# Designing a minibinder against a DUF3363 protein

The target is a DUF3363 domain-containing protein from Novosphingobium resinovorum.

Target sequence: MAIEVLAKRPLAQLATFDDVTWLDHELSDSHASGARDQGFGRELRGALAVRRQWLVEEDLAHEDAHGFRLRRGALAQLQRRELLRLAEEVSRDLGKTYVEAASEVRIEGRIARRIEAEAGGYAVIENARDFTLVPWSRDFARQVGKAGAGIVRDDTMPHWTLQRGRQGPEIG

Starting binder: SKYGFKITEYEDEFLEFLSKISEEEREEVYRRLAKIFKRYEGYILLIRIRVSGYEVPIVGEPD

Modelled complex:
């Protein structure tokens, strides 16, 4: 039994939403969901058609006689829009400045929590003045609440190293 | 409803889906949905439910 939240809004609102949506992942994957063709399946095809047109209008995709294709980096651009929206929300919540994680740059702080996103989520890495967001890794689950450091790499999640001199179970 | 949520879209499809699964599975679906809507209070949710090779979407909200 699997019960999955696809979106926090109705299907029609996703079709022109200004950051990454579940529809974008459907369009990048040649395999459609197992949804029926009647009722929801018809509505899904309609929303996908609107989303395709929206993506073309945003210069994130092409559609011609050979079909529909996302531009190189289109999903990453949409995911960045989501990231910046989430960073603004977290910044208001924490009262701290967002610092964007850069590839190959060392980051330090405490893994404060996970936040939900369209593509799996982010870890909030917090210190006294600021925070950053890095893609969530399942390795972070045991390290929530722990201070440490890591380096974000282009194609891998950062390996989070615990605070110097301490290697024990988290209290709590 | 007694579970603290209502289905606002695809209700007929959901009822058909429920008719194809066991009573124990129906109870578990409702229990998990109630938990989801409580966690995401204040949202209209699009949800996909998969049980025993059957699948249904719903749109719902806390009531």

Every structure and binding effect described here is a computational prediction, not a measurement.

1. The first variant, Y43F, leaves predicted binding about the same. In this binder loop, either ring rests against target K8, so the tyrosine hydroxyl seems to add little. The starting design remains the incumbent.

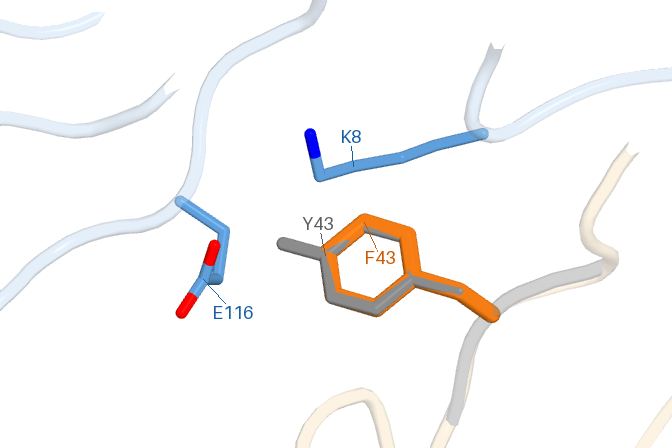
Y43F near target K8 and E116, with the old binder overlaid on the new pose; close-ups show old side chains in gray, new ones in orange and target residues in blue. Dashes in these pictures mark polar contacts in a single prediction; the text follows the consensus of the predictions, so the two can differ.

2. R48Y gives a poorer predicted binder and is dropped. On the binder's second strand, R48 pairs its backbone with target E4, forms a salt bridge to that residue and lies against L6. Tyrosine cannot supply the charge, a plausible cause, though the variant has no reliable pose to confirm it.

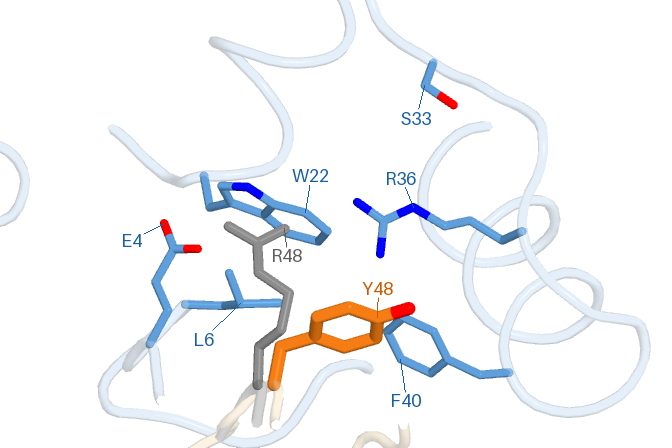
R48Y with target E4, L6, W22 and F40.

3. Together, Y10T, E25Y and R32W are predicted to impair binding severely. Binder loop residue Y10 normally packs against target F40 and E43 and hydrogen-bonds to E43. In the binder's second helix, R32 contacts target M1 and I3, while E25 only grazes M1. The new pose is uncertain and blame cannot be divided; none is kept.

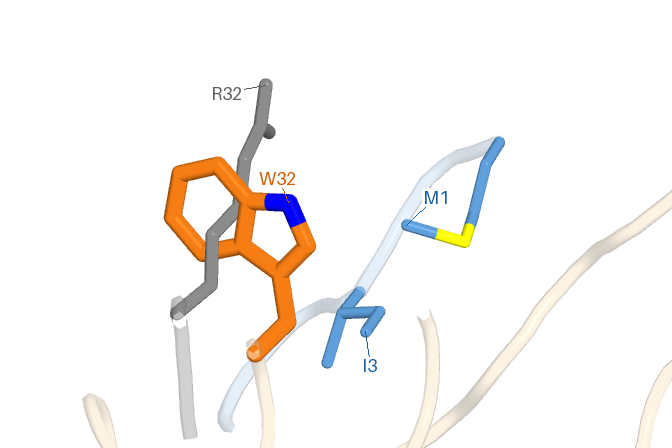
R32W beside target M1 and I3.

4. Combining Y10D, R32F and I47S also makes predicted binding much weaker. Aspartate would put a negative charge near target E43, and serine would remove the hydrophobic contact of binder strand residue I47 with target V5. Either could hurt, as could F32, but no dependable pose emerges. The incumbent stands.

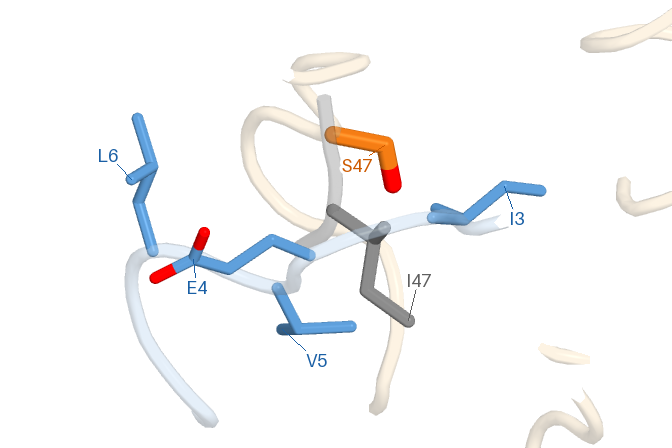
I47S beside the target strand from I3 to L6.

5. Y43D is predicted to improve binding and becomes the incumbent. Aspartate replaces ring packing on target K8 with a salt bridge, and binder R39 gains another with target E116. These charge pairs appear to outweigh the loss of binder I44's backbone hydrogen bond to target R9 and its packing on P10.

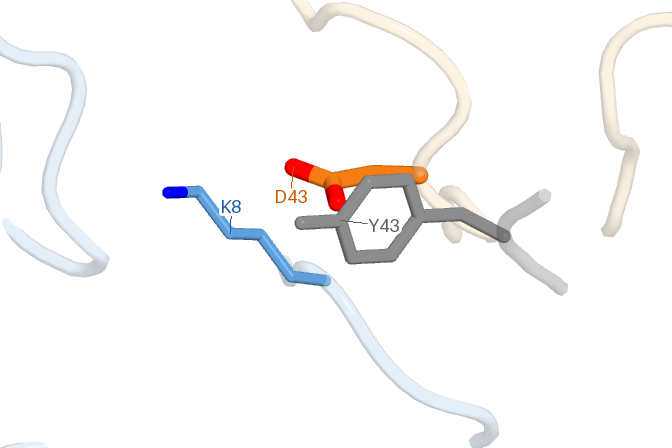
Y43D beside target K8.

6. With I36M, predicted binding is essentially unchanged. From the binder's second helix, methionine keeps the contact with target I3 and also reaches V5, while binder L45 loses touch with target K8. The extra reach brings no net benefit, and I36 stays.

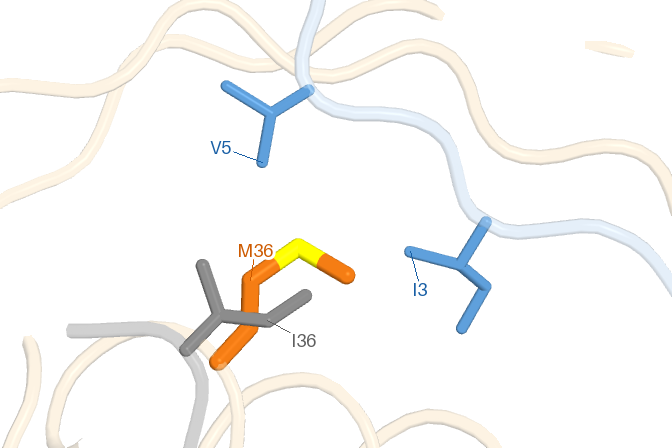
I36M with target I3 and V5.

7. The variant carrying D43W and I47R is expected to be a much weaker binder. It gives up the salt bridge to target K8 and puts a charge where isoleucine meets hydrophobic target V5. Both are plausible costs, but the pose is too uncertain to tell. Neither is retained.

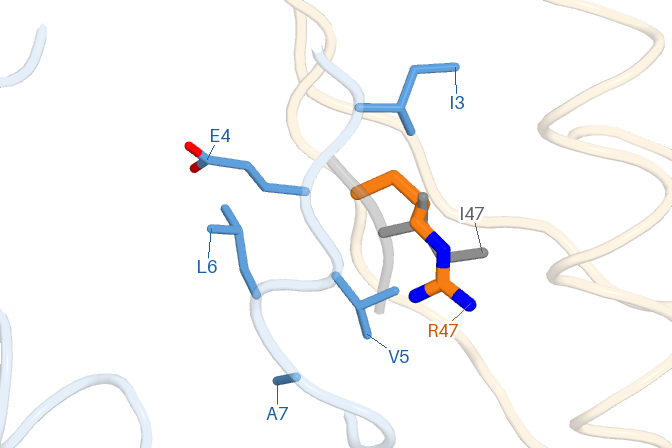
I47R alongside target residues I3 to A7.

8. L45W with I47Y makes a far poorer predicted binder and is discarded. Both original strand residues pack against target V5, and L45 also touches K8. Large rings may crowd the paired strands, although no trustworthy pose shows this.

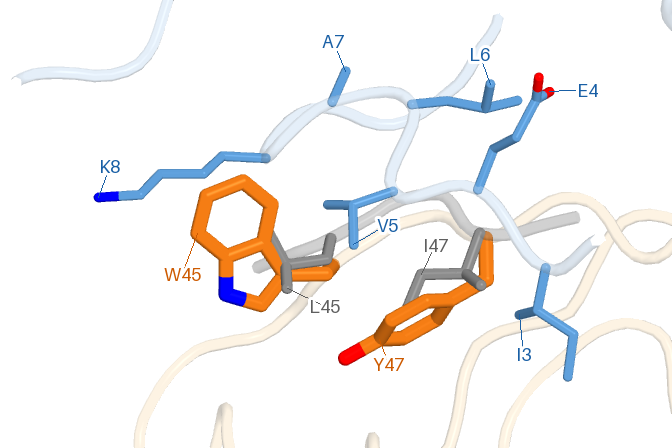
L45W and I47Y alongside target residues I3 to K8.

9. Predicted binding is much weaker with Y10L, R50Q and E55Q, so the incumbent stays. Leucine still touches target E43 but loses tyrosine's hydrogen bond and its packing on F40. Binder Q50 preserves backbone pairing with target A2. On the third strand, Q55 trades a salt bridge with target R36 for a hydrogen bond and packing with D37. Binder R39 and Y40 also lose hold of target E116. No single mutation can be blamed.

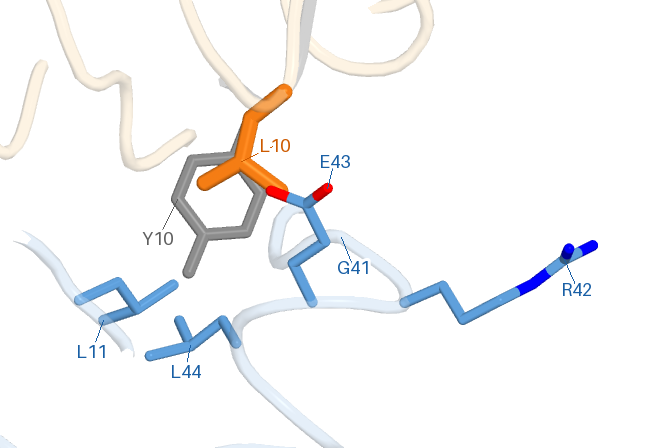
Y10L near target L11, R42, E43 and L44, with the old binder overlaid on the new pose.

10. R32E and P57F together give a far better predicted binder, the new incumbent. On the binder's third strand, proline touches only target F40, whereas phenylalanine reaches L6, W22 and F40, a hydrophobic patch well suited to a ring. Binder E32 keeps target I3 but loses M1. Elsewhere, binder E13 gains a hydrogen bond to the backbone of target F40, and binder E16 a salt bridge to target R36.

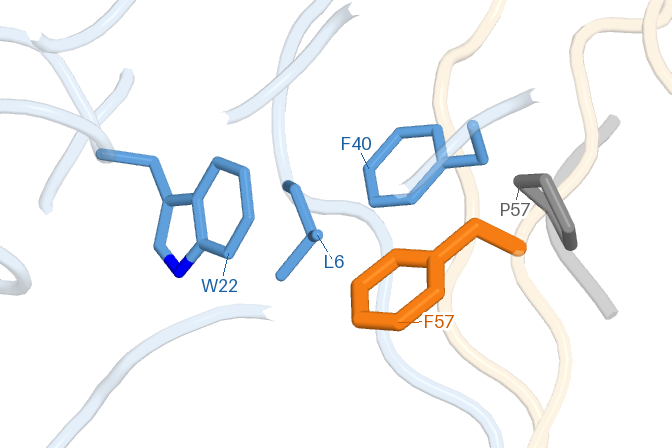
P57F with target L6, W22 and F40.

11. The reversal E32R makes little difference to predicted binding, and the incumbent keeps E32. Arginine regains packing on target M1 and a hydrogen bond to its backbone, to no clear advantage. Because this variant differs from that of trial 5 only by P57F, it identifies F57 as the source of the preceding gain.

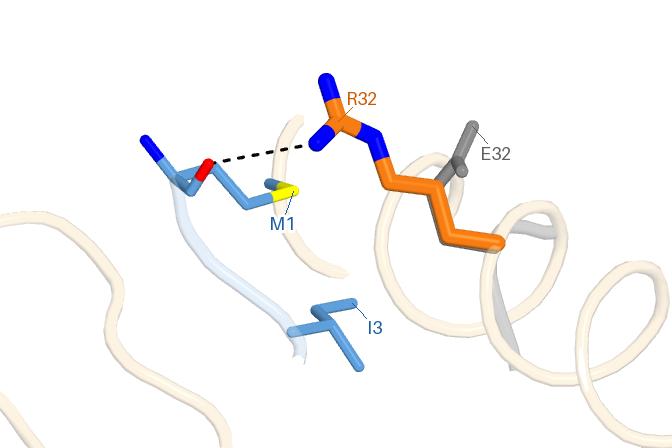
E32R with target M1 and I3.

12. With E9K, E32R and D43F, the design is expected to be a stronger binder and becomes the incumbent. On the binder's first strand, K9 turns a like-charge encounter with target E43 into a salt bridge. Binder D43 by now only brushes target K8, whereas F43 packs against K8 and E116, and binder I44 recovers its backbone bond to target R9. R32 again engages target M1. Since E32R alone is neutral, the gain probably comes from K9, F43 or both.

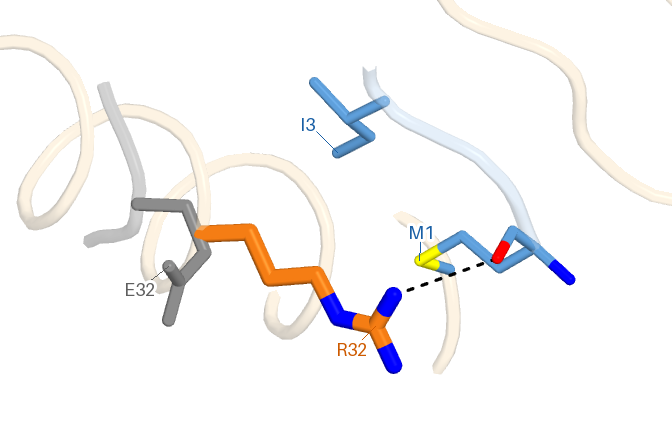
E32R beside target M1 and I3.

13. E13D and E16L, in the binder's first helix, are predicted to impair binding greatly and are not kept. The shorter D13 loses the hydrogen bond to the backbone of target F40 and only skims Q38. Position 16 has no steady contact before or after. Binder Y10 also loses its packing on target G39 and F40 and its hydrogen bond to E43, suggesting a local shift that new contacts elsewhere cannot offset.

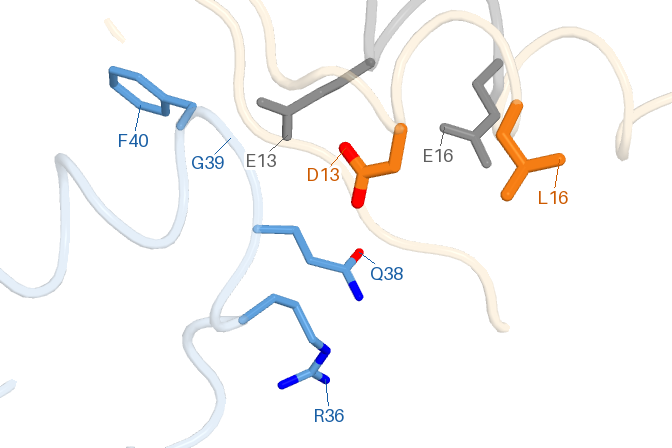
E13D and E16L near target R36, Q38, G39 and F40.

14. F43L, L46W and R48K yield a much poorer predicted binder, leaving the incumbent in place. Binder L43 scarcely reaches target K8. On the second strand, W46 keeps its backbone pairing with target L6 and A7, but its side chain leaves L6, L11, W22 and F40 for R9 and P10, perhaps because it is too large. Binder K48, though positive, loses the salt bridge to target E4. Any of these could contribute.

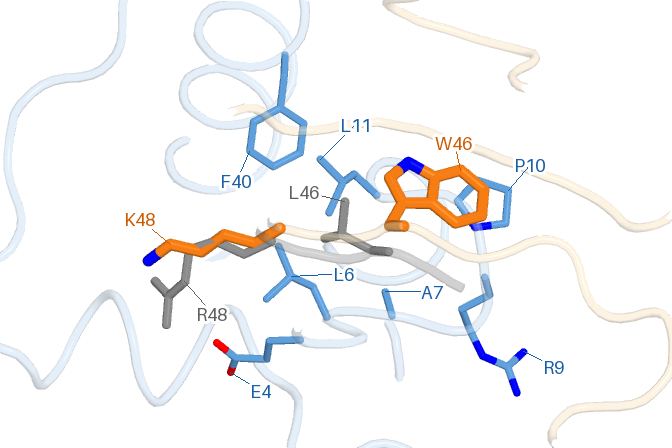
L46W and R48K with target E4, L6, R9, P10, L11 and F40.

15. Under F43D and F57P, predicted binding is far weaker, and both are rejected. Proline gives up target L6 and W22, while aspartate makes only glancing contact with target K8. Binder E13 and I44 lose their hydrogen bonds to the target backbone. The result agrees with the value of F57, although position 43 may share responsibility.

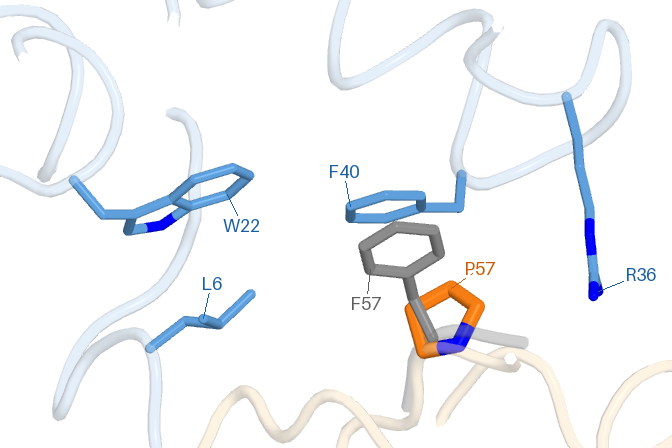
F57P with target L6, W22, R36 and F40.

16. The variant with R32M and R48H is expected to be a weaker binder and is set aside. Methionine still packs on target M1 and I3 but loses the hydrogen bond. Histidine keeps the backbone pairing and contact with target L6 but loses the E4 salt bridge, and binder I47 slips off target V5. Given the earlier tolerance at position 32, R48H is the likelier cause, though it is not tested alone.

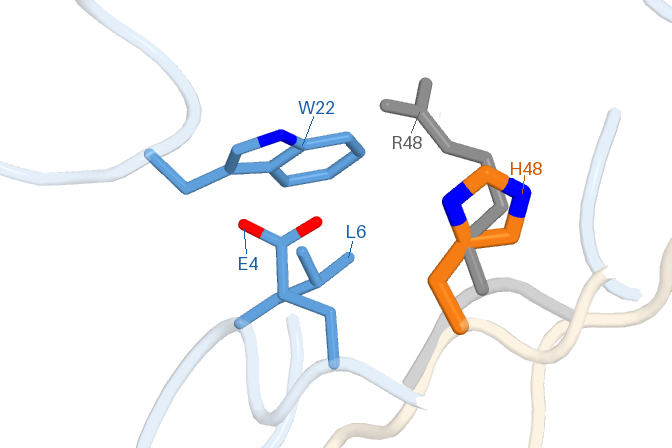
R48H with target E4, L6 and W22.

17. E13L with L46F is predicted to impair binding sharply, and neither is adopted. Leucine touches target G39 but cannot replace glutamate's hydrogen bond to the F40 backbone. Binder F46 meets the same target residues as L46, so its contacts reveal no fault. Binder Y10 loses target G39, and binder F43 loses target E116, which binder R39 and Y40 now engage through polar contacts. The lost E13 bond is a possible, unproven cause.

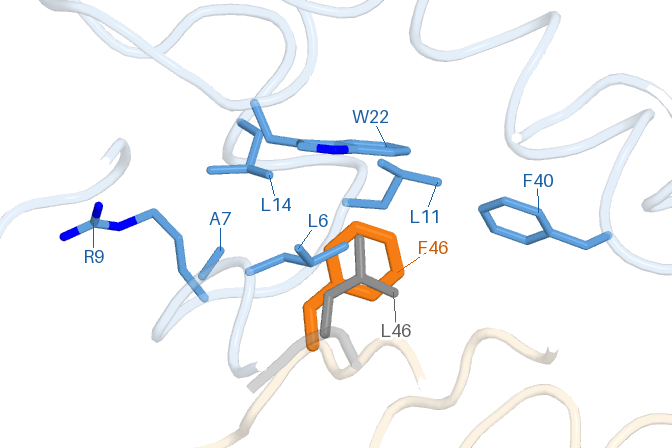
L46F with target L6, A7, L11, W22 and F40.

The best design is the variant from trial 12, a far better predicted binder than the start, with a confidently modelled interface. Its net mutations are E9K, Y43F and P57F.

Final binder: SKYGFKITKYEDEFLEFLSKISEEEREEVYRRLAKIFKRYEGFILLIRIRVSGYEVFIVGEPD

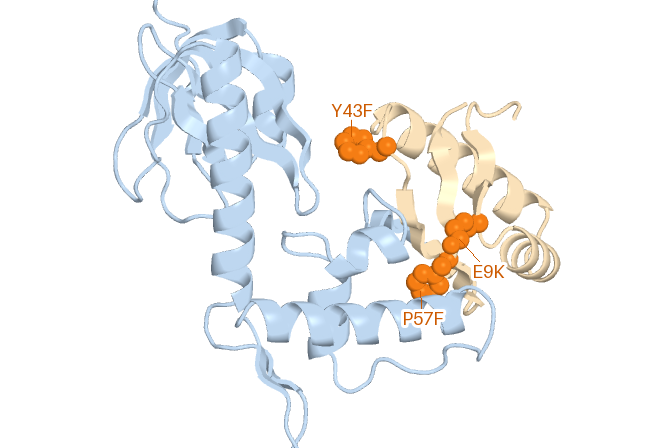
The final complex, with the target pale blue, the binder pale orange and side chains that differ from the start as orange spheres.

For this target, the predictions favor a binder strand that pairs backbone to backbone with the target's N-terminal segment, through binder positions 44, 46, 48 and 50. They favor aliphatic side chains at 45, 46 and 47, and arginine at 48 opposite target E4. The clearest gain comes from phenylalanine at 57, against target L6, W22 and F40.

Around target F40 and E43, the preferred binder residues are tyrosine at 10, glutamate at 13 and probably lysine at 9, although these are only changed in combinations. Position 43, facing target K8, depends on context: aspartate helps in the starting design, while phenylalanine features in the best. Position 32 accepts arginine or glutamate, and 36 isoleucine or methionine.

The predictions argue against losing the ring at 57 or the E4 salt bridge. More tentatively, they disfavor replacing Y10 or E13, placing aromatic side chains at 45 to 47, and putting polar or charged residues at 47.